# Minibinder variants against an Acetobacter winged helix protein

The target is a winged helix DNA-binding protein from Acetobacter, possibly just one domain of it.

Target sequence: MAETRRKTGKNHAVQLPDGADMERAFVVSSLNIAMPEKVFRDFEYALNSMTMTFQRWMRHGMIQAGHPELSALEILVLRSVNQNGPDESIASVMAHLQLSERHPLDYALKKLDRLGLITRRRQRKEVFVGLTDKGRKACRDHARLQHQCLLAAMPQDRKIANMALTELTGMIRQLAAIYDHAIAVSDAT

Starting binder: MSKKSKLERKLDKMILSFFVNAILFAILLDMIADYEKGEYKDSDEVIEDYMKIKRKAMKELDKV

Predicted starting complex, target first:
């Protein structure tokens, strides 16, 4: 196994993990019901805080775009249709947003339709959702604010920025899958 | 200790994989800092070195 010696002479703390280090991570993570309650509580508080802050950011952006009445779910629906349109099925929206219940989505769609932000079209037994010009403008205004406030500060080397965000995205998805599977484990006992 | 179900063993592996990837992410951040100091020729070099580390870590994870 080849070691990369980029920073020759640097301390051992920065070197590649070995099997013993990974085994120690195993013991801490997998079966440690004696894990300090504070550390795990702090972690879950951070997850919740991030969720609340992200939702505030989304709503702030739509307020700036002239749509102060939109919930986080309604905004996410708009963005999903904008990204995956011109017509997106309800099943596709549920899959992209990982929604487990249809009723909140139906309510969001009715409100977005009433506000003139989406169109709905039935074909056979499926409903397809598209954006109106007003809905597309709302999404563009939101994206402009996101670029100005967040994306413009990212590293200029797009390959590095893309890699870092891709790795982080994968970790967030892993955590979501862990909670989903923990529910399945709990239900089976 | 206890006899674990198939579902419980899968959950354990998922949690371990998450923490392995957390360690890998910390390493990536350190490598990005080195790149910004000019210690790499280009971003392709960083990506290749990181992927070597990740592949090694994933092989070790598979042994468990």
């Amino acid at each position: 196994m080849a070691e990369t010696r980029r920073k020759t002479g640097k301390n051992h703390a920065v070197q590649l993990p070995d099997g013993a280090d990974m085994e120690r991570a195993f013991v801490v993570s997998s079966l440690n019901i004696a894990m300090p309650e504070k550390v795990f509580r702090d972690f879950e508080y951070a997850l919740n805080s991030m969720t609340m802050t992200f939702q505030r950011w989304m709503r702030h952006g739509m307020i700036q775009a002239g749509h102060p009445e939109l919930s986080a779910l309604e905004i996410l629906v708009l963005r999903s249709v904008n990204q995956n349109g011109p017509d997106e099925s309800i099943a596709s929206v549920m899959a992209h947003l990982q929604l487990s219940e249809r009723h909140p989505l139906d309510y969001a769609l009715k409100k977005l339709d009433r506000l003139g932000l989406i169109t709905r079209r039935r074909q056979r037994k499926e409903v397809f959702v598209g954006l109106t010009d007003k809905g597309r403008k709302a999404c563009r205004d939101h994206a402009r604010l996101q670029h100005q406030c967040l994306l413009a500060a990212m590293p200029q080397d797009r390959k590095i920025a893309n890699m870092a965000l891709t790795e982080l995205t994968g970790m967030i998805r892993q955590l979501a899958a862990i909670y989903d599977h923990a529910i399945a484990v709990s239900d089976a006992t | 200790m206890s006899k674990k179900s198939k579902l419980e063993r899968k959950l354990d592996k998922m949690i371990l994989s998450f923490f392995v990837n957390a360690i890998l992410f910390a390493i990536l951040l350190d490598m990005i800092a080195d790149y910004e100091k000019g210690e790499y020729k280009d971003s392709d070099e960083v990506i290749e070195d990181y992927m070597k580390i990740k592949r090694k870590a994933m092989k070790e994870l598979d042994k468990v």

All structures and changes in binding described here come from prediction, not measurement.

## 1. S17A and E45D

Q: Briefly, what do the binder replacements S17A and E45D do to binding?

A: They are predicted to impair it, so the starting binder remains the parent sequence, the best design so far. In helix 1, alanine loses serine's hydrogen bond to target Q174, and the binder shifts. Position 45, in helix 2, makes no steady contact, so the lost bond is the likelier cause, though neither replacement is tested alone.

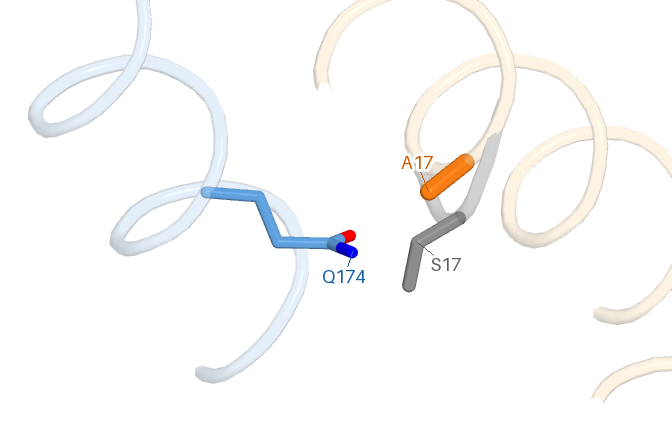
S17A beside target Q174, with the old side chain gray, the new one orange and target residues blue. In every panel, a dashed line is a polar contact in that particular model; the text counts only contacts that most of the models share.

## 2. F25Y

Q: Does F25Y reduce the binder's affinity for the target?

A: No, predicted affinity seems steady, and F25 stays. Either ring, projecting from helix 1, rests against target A164, E167, L168 and M171, suggesting that the site tolerates an added hydroxyl. Elsewhere, binder I53 loses contact with target L16.

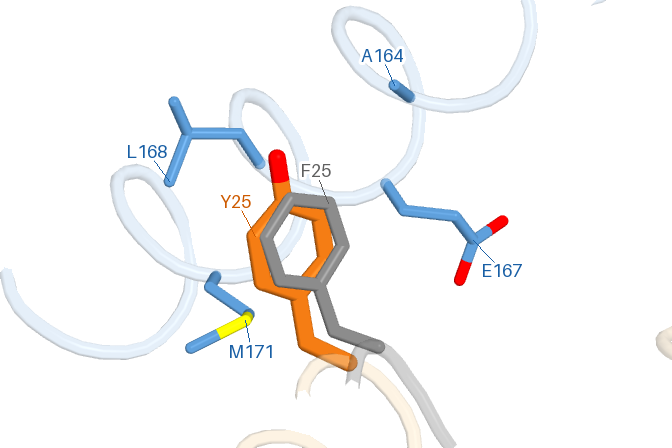
F25Y with target A164, E167, L168 and M171.

## 3. D49Q

Q: Can D49Q be regarded as beneficial for engaging the target?

A: No, it is predicted to be inconsequential and is not kept. It removes a negative charge from a helix 2 position with no steady target contact. The binder shifts, its L16 leaving target F26 and its I53 leaving target L16, without evident cost.

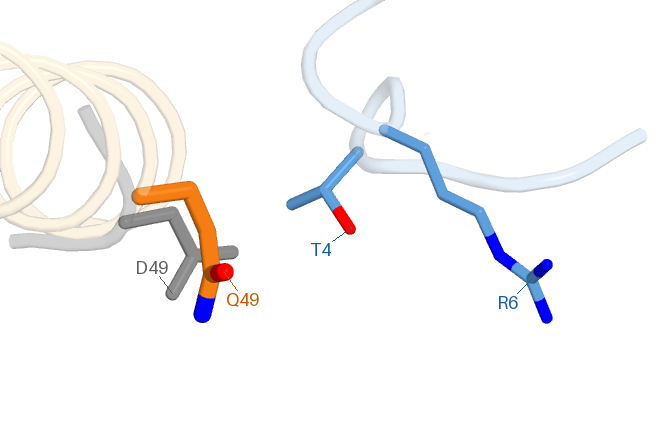
D49Q with target T4 and R6.

## 4. V46I

Q: In short, how does V46I affect binding?

A: It impairs modelled binding, so V46 stays. Both side chains reach from helix 2 to target I160, but binder Y35 no longer nestles against target D157. The extra methyl group may crowd this end of the interface.

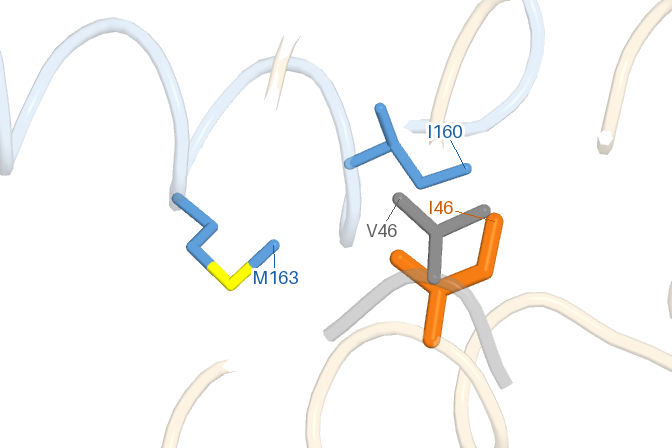
V46I with target I160 and M163.

## 5. F25A

Q: Does F25A lower affinity for the target?

A: Yes, predicted affinity seems to fall sharply, and the variant is discarded. Alanine removes the ring that covers target A164, E167, L168 and M171, and no reliable bound arrangement emerges. Since tyrosine is tolerated, a large ring here probably anchors the binder.

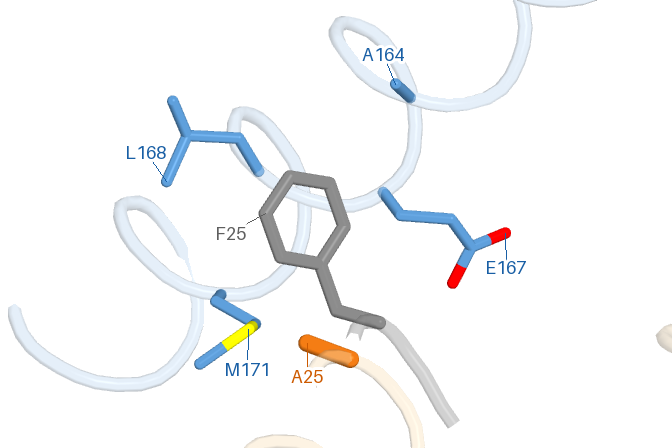
F25A with target A164, E167, L168 and M171.

## 6. E8Q and V20F

Q: Are E8Q and V20F together beneficial for target engagement?

A: Yes, they are predicted to be beneficial, and both enter the parent sequence. Their own contacts, on helix 1, do not explain why: position 8 only grazes target V185 either way, and F20 loses valine's faint contact with target M22.

The binder repositions, bringing its K4 against target A188 and its L7 against target V185, while its L16 leaves target F26. This new fit may help, but neither replacement can be credited alone.

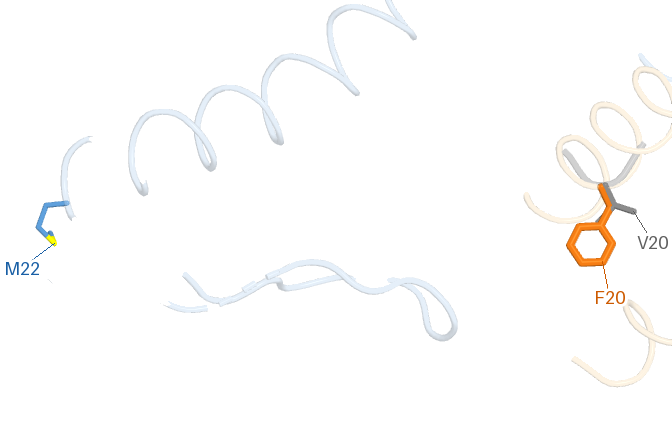
V20F with target M22.

## 7. M14Q

Q: Briefly, what does M14Q do to binding?

A: It impairs computed binding and is dropped. In helix 1, methionine lies across target A177, I178 and H181. Glutamine, in a shifted complex, contacts only H181 and hydrogen-bonds to it. That bond apparently cannot repay the lost nonpolar packing.

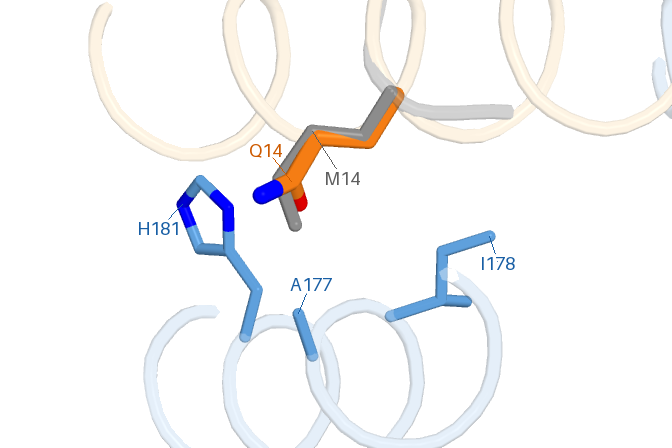
M14Q with target A177, I178 and H181, the old binder overlaid on the new pose.

## 8. F25A

Q: Does F25A reduce affinity when the parent sequence carries Q8 and F20?

A: Yes, predicted affinity again seems to drop steeply, so F25 stays. Without the ring against target A164, E167, L168 and M171, the binder cannot be placed reliably. The adopted replacements evidently do not make it dispensable.

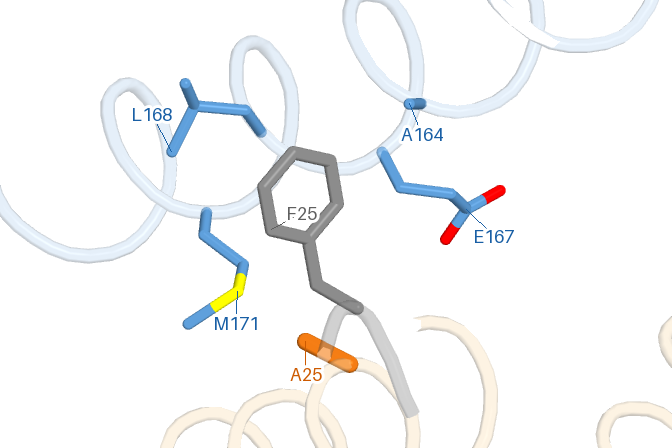
F25A with target A164, E167, L168 and M171.

## 9. L28M

Q: Can L28M be considered beneficial for engagement?

A: Yes, it is expected to be beneficial and joins the parent sequence. From helix 1, leucine touches only target M163, whereas methionine also reaches A164 and E167. Its longer, flexible chain probably follows the target helix more closely. As the binder shifts, its I32 gains target M163 and its I47 gains target I160, although its F25 loses target A164.

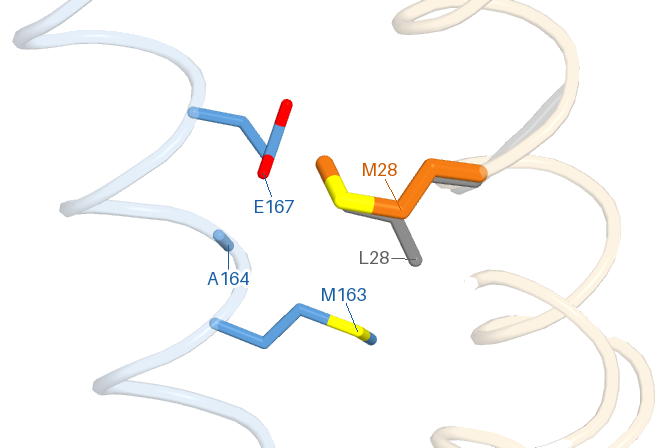
L28M with target M163, A164 and E167, the old binder overlaid on the new pose.

## 10. I23E

Q: In short, how does I23E affect binding?

A: It improves predicted binding and is carried forward. The binder moves, but neither residue at this helix 1 position steadily touches the target, so contacts do not explain the gain. Glutamate may simply suit a solvent-facing position better than isoleucine.

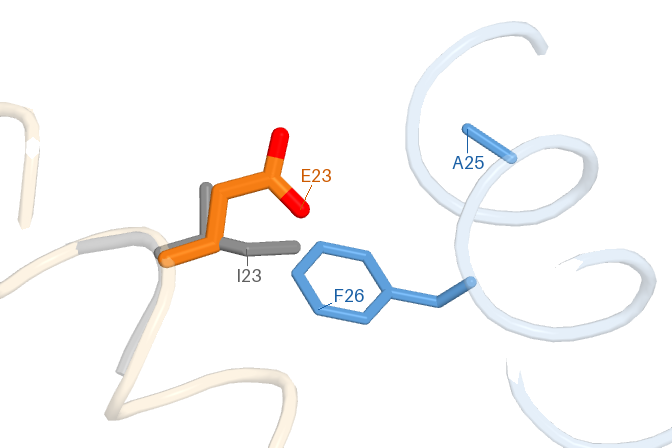
I23E with target A25 and F26.

## 11. F18V

Q: Does F18V reduce the binder's affinity?

A: Yes, computed affinity seems to decrease greatly, and F18 stays. This helix 1 ring spans target M171, Q174, L175 and I178, while valine reaches only Q174 and I178. The shorter side chain probably leaves a hydrophobic patch poorly covered.

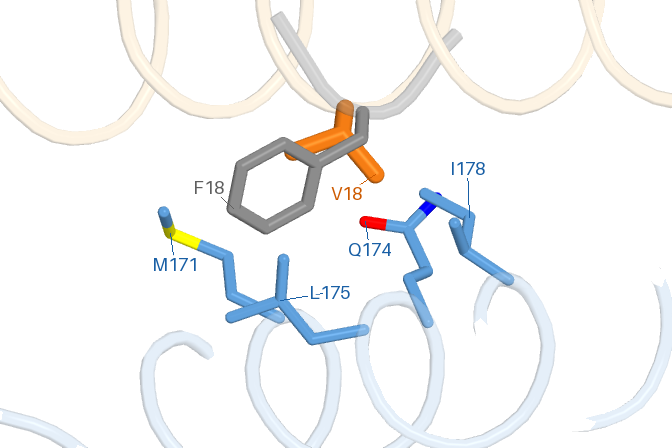
F18V with target M171, Q174, L175 and I178.

## 12. E39D

Q: Is E39D beneficial for engaging the target?

A: No, it is modelled as inconsequential and is not adopted. In the binder's loop, glutamate has no steady target contact. Aspartate keeps the charge and merely brushes target R6, K7 and T8, apparently too lightly to matter.

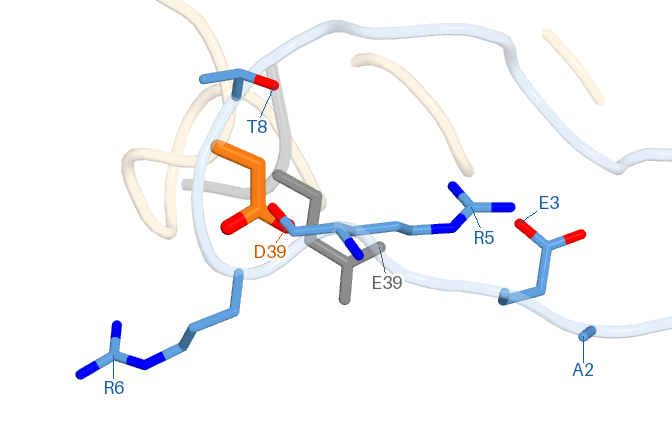
E39D with target A2, E3, R5, R6 and T8.

## 13. D30N

Q: Briefly, what does D30N do to binding?

A: It has essentially no predicted effect, so D30 stays. The neutral amide in helix 1 loses aspartate's hydrogen bond to target H12. The binder shifts, its I27 also leaves H12, and its E60 approaches the like-charged target E23. The H12 contacts therefore appear dispensable.

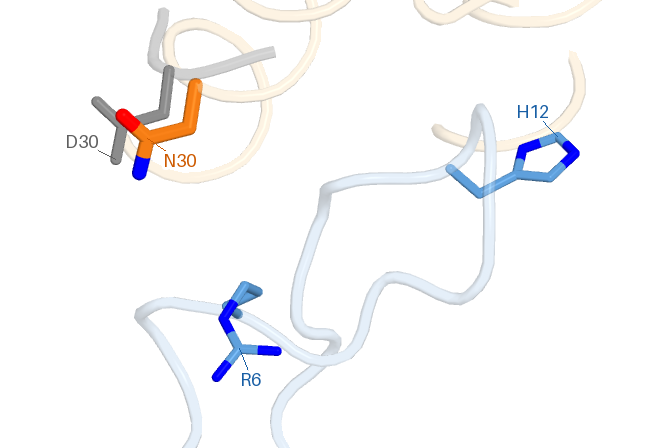
D30N with target R6 and H12.

## 14. E39M

Q: Does E39M lower affinity for the target?

A: No, predicted affinity seems unchanged, and E39 stays. Neither residue holds a target contact. Together with E39D, this suggests that the loop position contributes little, whether charged or nonpolar.

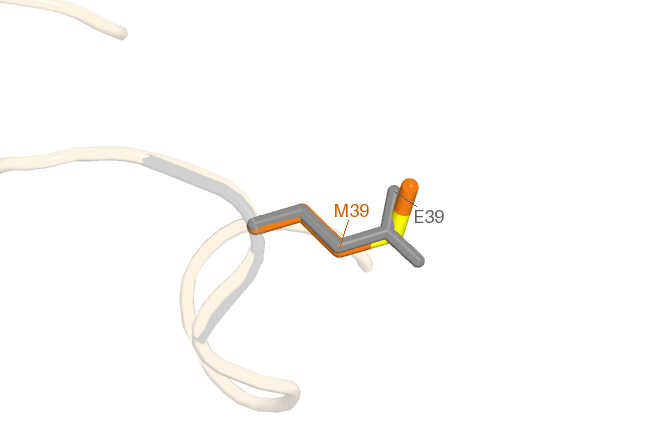
E39M, the old binder overlaid on the new pose, with no target residue near enough to draw.

## 15. F20H and K52E

Q: Can F20H with K52E be regarded as beneficial for engagement?

A: No, the pair is predicted to be inconsequential and is not kept. In the current parent sequence, F20 rests on target M22, a contact the more polar histidine loses. The charge reversal at position 52, in helix 2, involves no steady contact. Binder L7 gains target A184, so small effects could be cancelling.

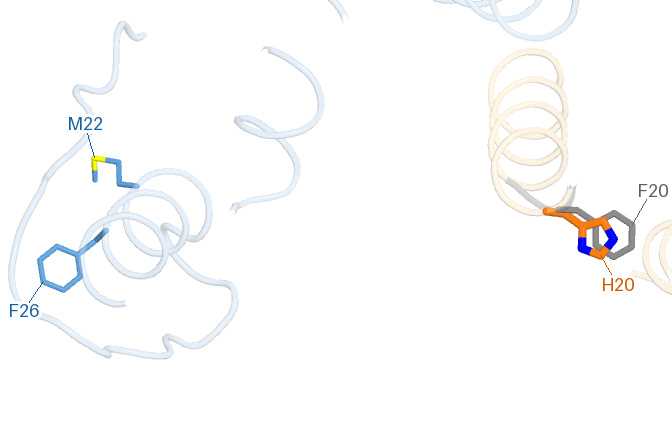
F20H with target M22 and F26.

## 16. Y50I

Q: In short, how does Y50I affect binding?

A: It impairs modelled binding, and Y50 stays. From helix 2, tyrosine lies against target M163 and E167 and hydrogen-bonds to E167. Isoleucine retains only M163, and binder I32 loses its own contact with that residue. Both the ring's reach and its hydroxyl may matter; this variant does not separate them.

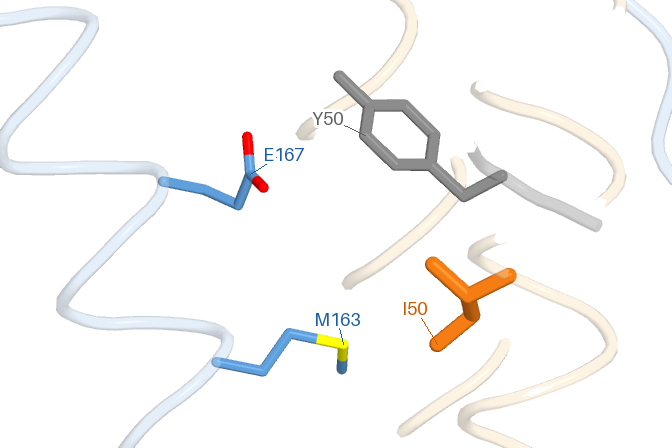
Y50I with target M163 and E167.

## What this target wants from a binder

The best design carries E8Q, V20F, I23E and L28M. It is predicted to bind far better than the starting binder, with a confidently modelled interface.

Final binder: MSKKSKLQRKLDKMILSFFFNAELFAIMLDMIADYEKGEYKDSDEVIEDYMKIKRKAMKELDKV

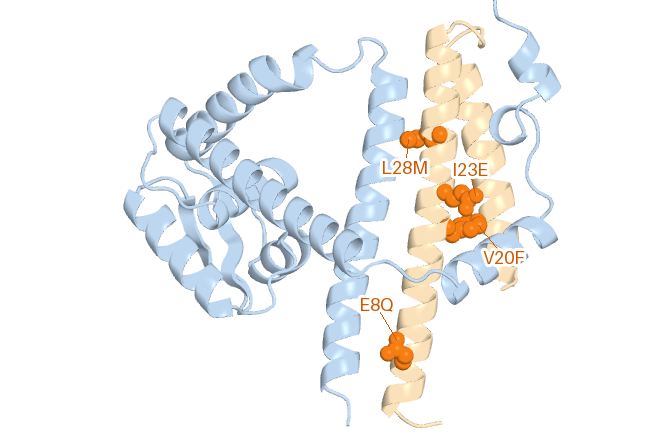
The final complex, with the target pale blue, the binder pale orange and side chains that differ from the start as orange spheres.

The predictions favor a hydrophobic face on binder helix 1, laid along the target's helical surface from I160 to V185. Large rings appear to matter most: phenylalanine at binder position 18, over target M171, L175 and I178, and phenylalanine or tyrosine at 25, over target E167, L168 and M171. Flanking them, methionine is favored over glutamine at binder position 14 and over leucine at 28. Binder L11, I15, I32 and I47 extend the nonpolar surface, though none is varied here.

The predictions also favor polar partners alongside this face: binder Y50 for target E167 and, less certainly, binder S17 for target Q174. The modelled salt bridges from binder D44 and K54 to target K159 and E167, respectively, remain untested. Outside the core, glutamate is favored at binder position 23, and Q8 and F20 as a pair, while the replacements tried at 30, 39 and 49 make little difference.

The predictions argue against shrinking the binder's rings at 18, 25 or 50, trading packing for a hydrogen bond at 14, or enlarging V46 to isoleucine.